The target is a bacterial cyclic nucleotide-binding protein.

Target sequence: MALDDDIALLARVPLFASLGGEPVRLLAFSAETRFLRAGDVLFKEGQAADCGYVIGEGRISLTNDGGLTDHLAGPGSLIGEMALIIETLRPATATARDPVTVLRIPRALFRRVLTEFPDAAQRVHEDFREKMRATTADLLRVGRLFERG

Starting binder sequence: MEKKKGLSKTIREFIKDIEEYLEEDDGNYEAVIRSIERFIKRLRREIREEKDEEERRRLRRFLRLLERLLDMYKFPLKEPEFALKGMRRKER

All structures and changes in binding described here are computed predictions, not measurements.

## Candidate 1

The starting binder, our baseline, receives D26W/L59I/F62T/E81W. Its D26 has no stable contact, L59 and F62 meet target F146, F62 also covers target L139, V142 and G143, and E81 forms a salt bridge with target R111. The candidate is a poorer predicted binder, with no reliable placement. Shrinking F62 to a polar threonine may contribute.

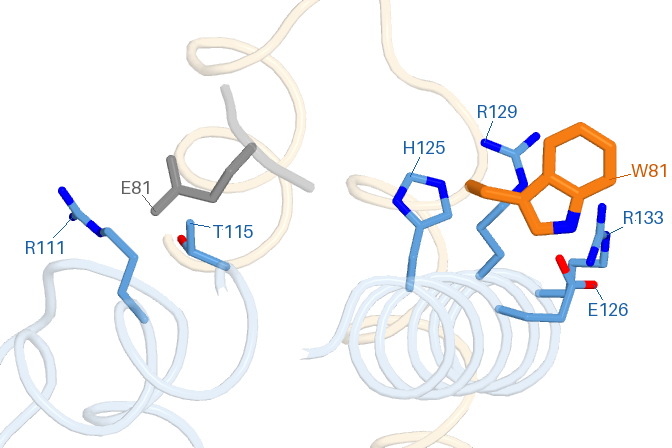
E81W laid onto the earlier pose near target R111 and H125, with the old side chain gray, the new one orange and target residues blue. Each close-up shows one of several predicted models, with close polar atoms joined by dashes; the text goes by what most predictions agree on, which may be fewer bonds.

## Candidate 2

I15Y/K78Y replaces an isoleucine lying against target L140 and a lysine grazing target R111. Predicted affinity falls. The model cannot settle on a pose, so contacts offer no explanation.

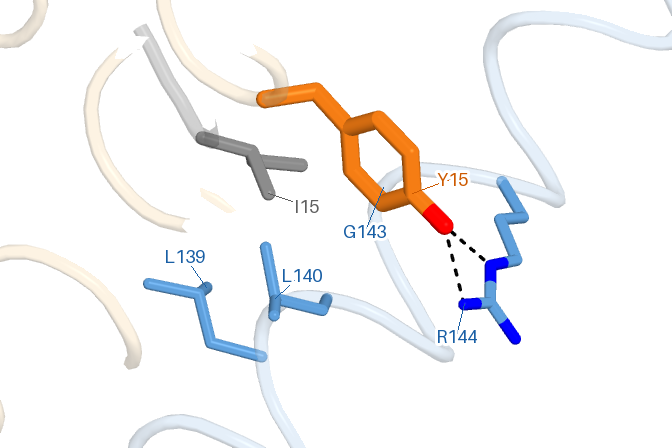
I15Y beside target L139, L140, G143 and R144.

## Candidate 3

In L65H/E79Y/F82E/G86W, the original L65 contacts target D138, L139 and V142, E79 pairs with target R111, F82 meets target L114 and A121, and G86 is free. This scores below the baseline and docks uncertainly. Putting polar groups at two hydrophobic contacts could be responsible.

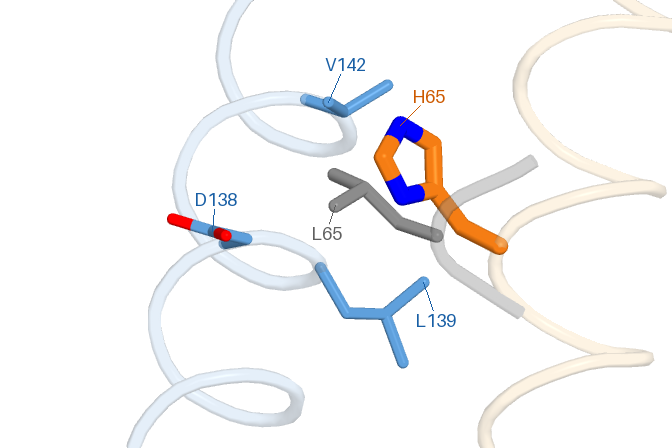
L65H with target D138, L139 and V142.

## Candidate 4

R58Y/F75M alters an arginine resting on target F146 and a phenylalanine against target I85, I86 and F128. The result is expected to be a weaker binder. Without a trustworthy pose, the cause stays open.

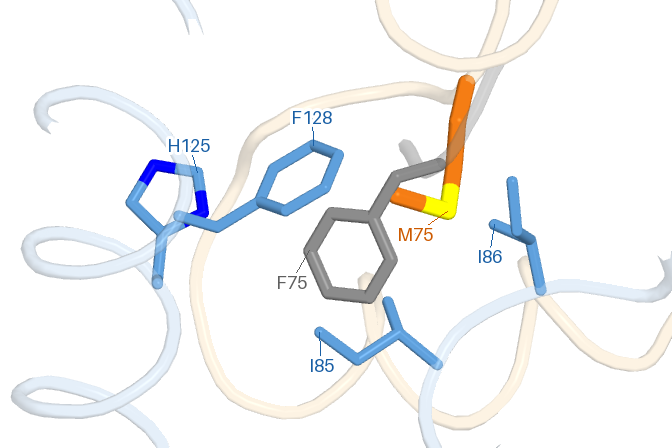
F75M among target I85, I86, H125 and F128.

## Candidate 5

E19A/L65F trims the glutamate touching target L140 and enlarges the leucine on target D138, L139 and V142. It ranks worse, again without a dependable pose. A rigid ring may fit poorly against that target helix.

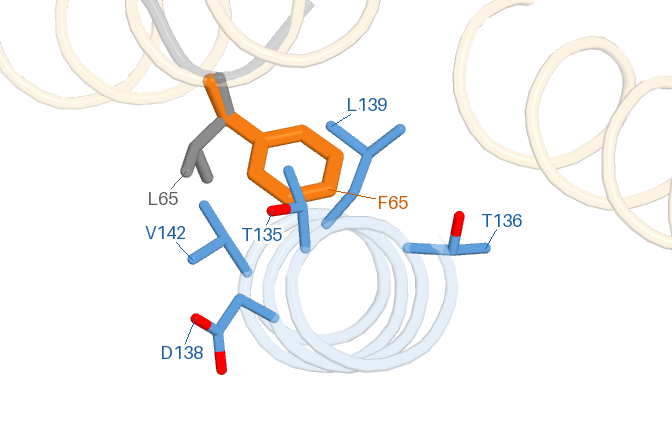
L65F laid onto the earlier pose, near target D138, L139 and V142.

## Candidate 6

Next comes I11Y/E19S/L22M/E79D. Binder I11 touches target G143 and F146, while E19, L22 and E79 meet target L140, T136 and R111, respectively. Predicted affinity is essentially unchanged, and the baseline stays. Y11 hydrogen-bonds to the backbone of target L140 and D79 keeps the salt bridge, but S19 and M22 disengage, so gains and losses may cancel.

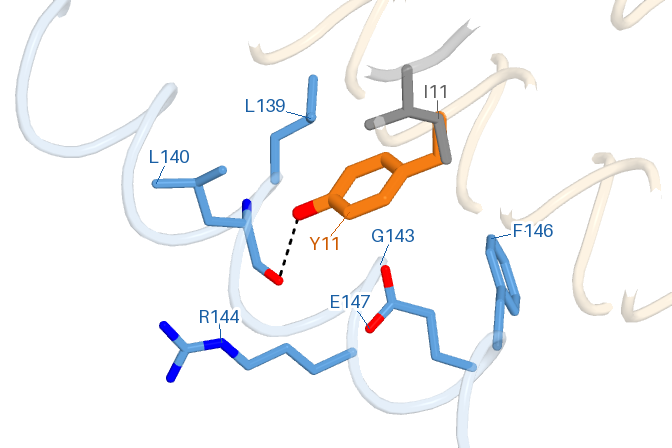
I11Y near target L140, G143, F146 and E147.

## Candidate 7

L59A/F82K changes the leucine on target F146 and the ring on target L114 and A121. It scores level with the baseline. The pose shifts, A59 still reaches target F146, K82 loses steady contact, and binder E79 parts from target R111. Neither large hydrophobic side chain seems essential.

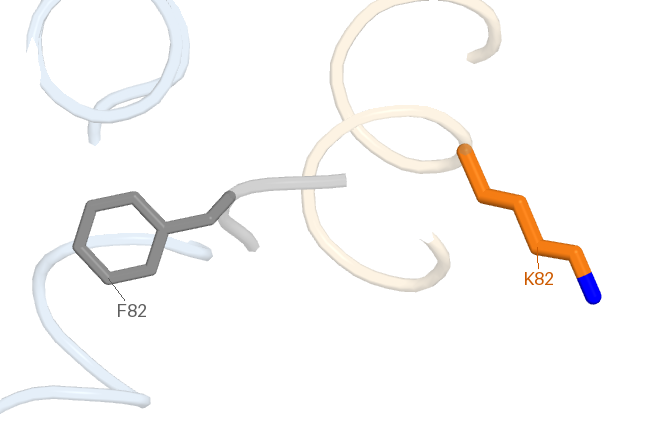
F82K, with the old binder laid onto the new pose and no target residue close enough to draw.

## Candidate 8

Before R12F/Y29F/L65F/M87A, binder R12 contacts target E147, Y29 brushes target M132, L65 sits on target D138, L139 and V142, and M87 meets target H125. The candidate is a poorer predicted binder and cannot be placed confidently. Suspicion returns to L65F, though it is never tested alone.

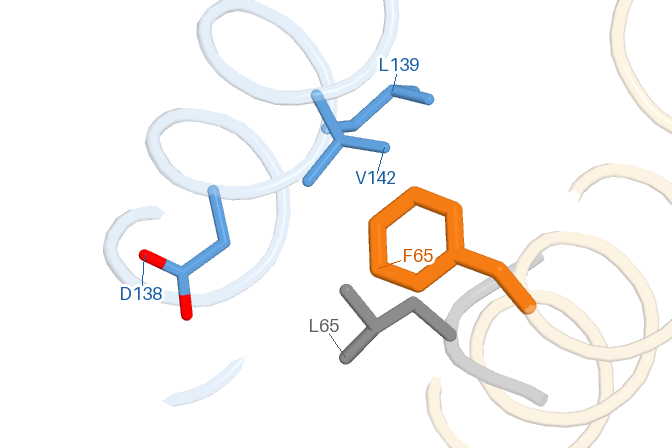
L65F facing target D138, L139 and V142.

## Candidate 9

R12K/Y73W/F75S/E79F changes the binder's contacts with target E147, M132, the I85/I86/F128 patch and R111, respectively. It ranks about even and is not kept. K12 and W73 retain their partners, S75 keeps only target F128, and F79 grazes target H125. Binder L77 now reaches target I85, perhaps compensating for the smaller residue at 75.

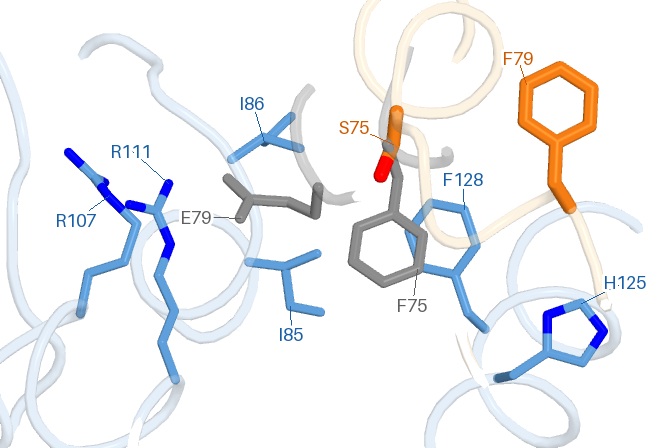
F75S and E79F amid target I85, I86, R111, H125 and F128.

## Candidate 10

K5E/D26E/L59A/L66M alters two residues without steady contacts and the leucines on target F146 and L139. Predicted affinity holds steady, as does the baseline. A59 still touches target F146, while M66 only skims target L139. Position 59 again appears to tolerate a small side chain.

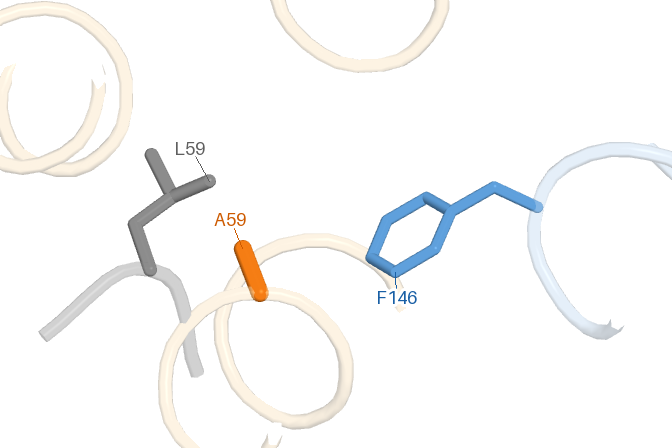
L59A next to target F146.

## Candidate 11

E19L/P76E replaces the glutamate on target L140 and a proline with no lasting contact. Predicted affinity rises sharply, and this becomes the baseline.

L19 gives target L140 a nonpolar partner. E76 forms a salt bridge with target R129, hydrogen-bonds to target H125 and rests against target M132. Binder Y73 gains a hydrogen bond to target T136, while E79 releases target R111. Better chemical matching at both sites probably helps, and removing proline may steady the binder's third helix, but the two mutations' shares cannot be separated.

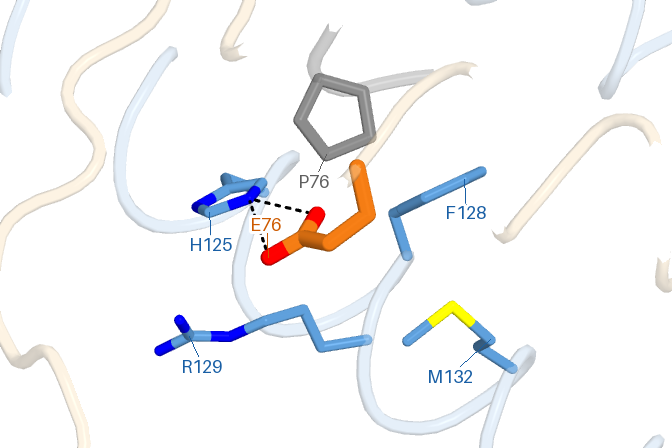
P76E with target H125, F128, R129 and M132.

## Candidate 12

For E55D/F62L/R64N/F75H, the baseline has E55 grazing target F146, F62 spanning target L139 through F146, R64 paired with target E45, and F75 on target I85, I86 and F128. The candidate scores below it. L62 no longer reaches target G143 or F146, H75 loses target I85, and the salt bridge to target E45 goes. Thinner hydrophobic packing is a plausible cause.

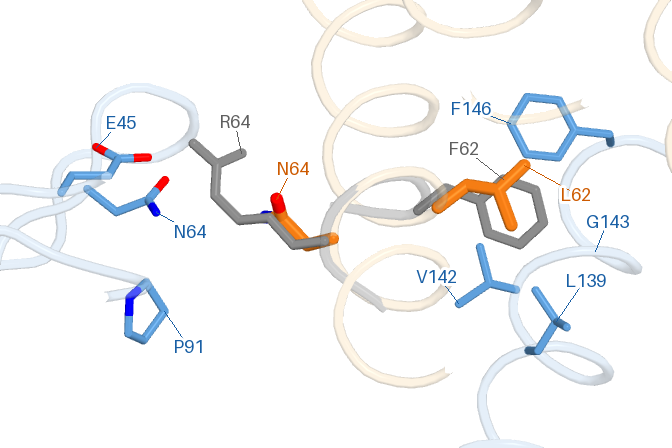
F62L and R64N with target E45, N64, L139, V142 and F146.

## Candidate 13

R12E/L65M/F75V/A83S changes residues on target E147, the D138/L139/V142 surface, the I85/I86/F128 patch and, marginally, H125. It is expected to be a weaker binder. The first three positions keep their partners, so contacts explain little, although placing E12 beside target E147 could cause repulsion.

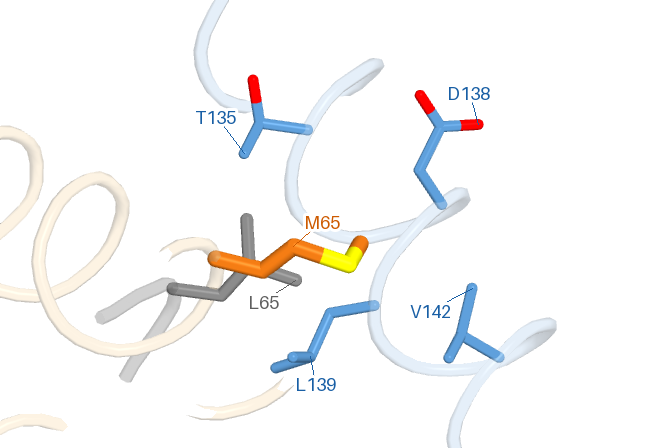
L65M against target T135, D138, L139 and V142.

## Candidate 14

In F75L/E79M/M87L/K90F, only the original F75 has steady contacts, with target I85, I86 and F128. This is a better predicted binder and takes over as the baseline.

L75 exchanges target I86 for M82, and M79 reaches target I85, L114 and H125, while L87 and F90 remain unengaged. A flexible, nonpolar methionine likely suits this largely hydrophobic patch better than glutamate does, though the gain belongs to the whole set.

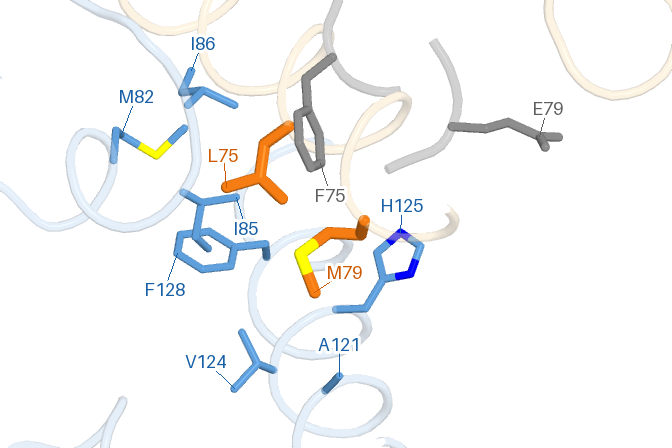
F75L and E79M among target M82, I85, H125 and F128.

## Candidate 15

I18L/E55F/R60E/M72L changes two unengaged residues, an arginine on target G66 and a methionine on target K131, M132 and T135. It ranks better, and all four mutations carry forward.

F55 joins the cluster around target F146, L72 adds target M82, L18 brushes target L139, and E60 stays on target G66. Binder R68 gains a hydrogen bond to target T135 as Y73 loses its bond to target T136. The extra nonpolar packing may account for the improvement.

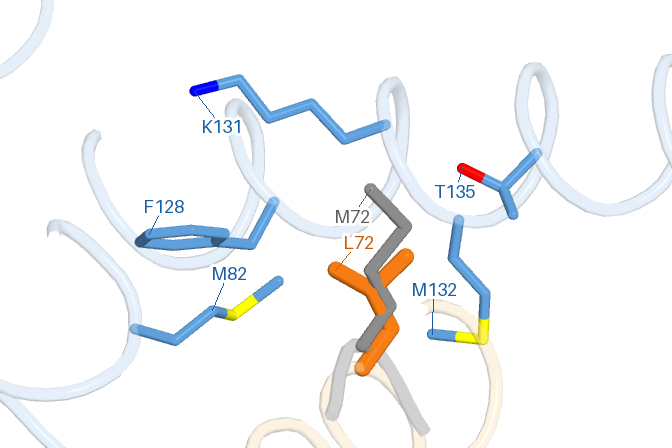
M72L with target M82, K131, M132 and T135.

## Candidate 16

Before I15Y/L18K/R61E/M79V, binder I15 skims target L140 and G143, L18 skims target L139, R61 meets target V142, and M79 contacts target I85, L114, A121, V124 and H125. Predicted affinity falls steeply, and the baseline stands.

Y15 contacts target L140 while binder L19 loses it, and K18 disengages. V79 touches target F128 but falls short of target L114, A121 and V124. These packing losses seem to outweigh a new salt bridge between E61 and target R141.

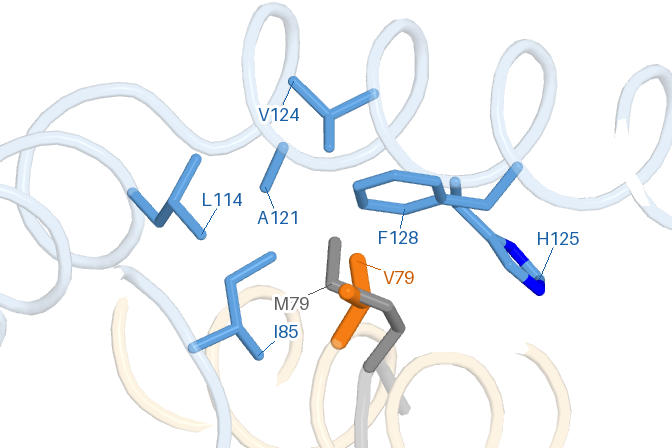
M79V near target I85, L114, A121, V124 and H125.

## What the predictions favor

Candidate 15 is the best design, a far better predicted binder than the start, with a confidently modelled interface. It carries I18L/E19L/E55F/R60E/M72L/F75L/P76E/E79M/M87L/K90F.

Final binder sequence: MEKKKGLSKTIREFIKDLLEYLEEDDGNYEAVIRSIERFIKRLRREIREEKDEEFRRRLERFLRLLERLLDLYKLELKMPEFALKGLRRFER

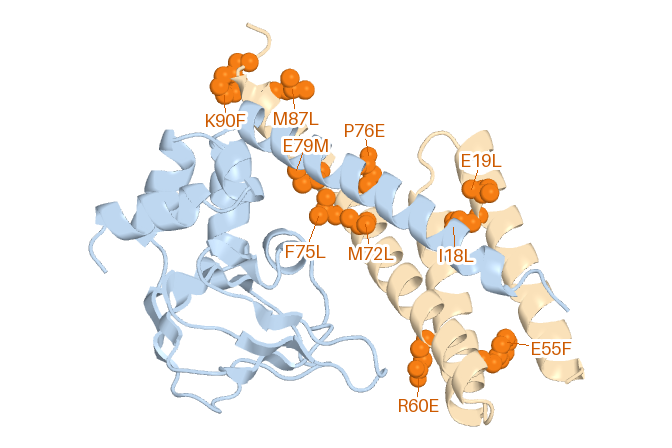
The final complex, with the target pale blue, the binder pale orange and side chains that differ from the start as orange spheres.

The predictions favor a mostly hydrophobic interface carried by the binder's third helix. Against the target's C-terminal helix, they favor phenylalanine at binder positions 55 and 62 around target F146, leucine at 65 on target L139 and V142, and leucine at 19 on target L140. Further along, binder L72 and L75 cover target M82, I85, F128 and M132, and a long, flexible nonpolar residue at 79 reaches target L114, A121 and V124. The main polar anchor appears to be glutamate at 76, facing target H125 and R129. Binder L59, F82 and the salt bridge from 79 to target R111 look dispensable.

The changes to avoid are replacing binder F62 or L65, putting tyrosine at 15, and shortening M79. Each appears only in poorer predicted binders, though always alongside other mutations, so its individual cost remains an inference.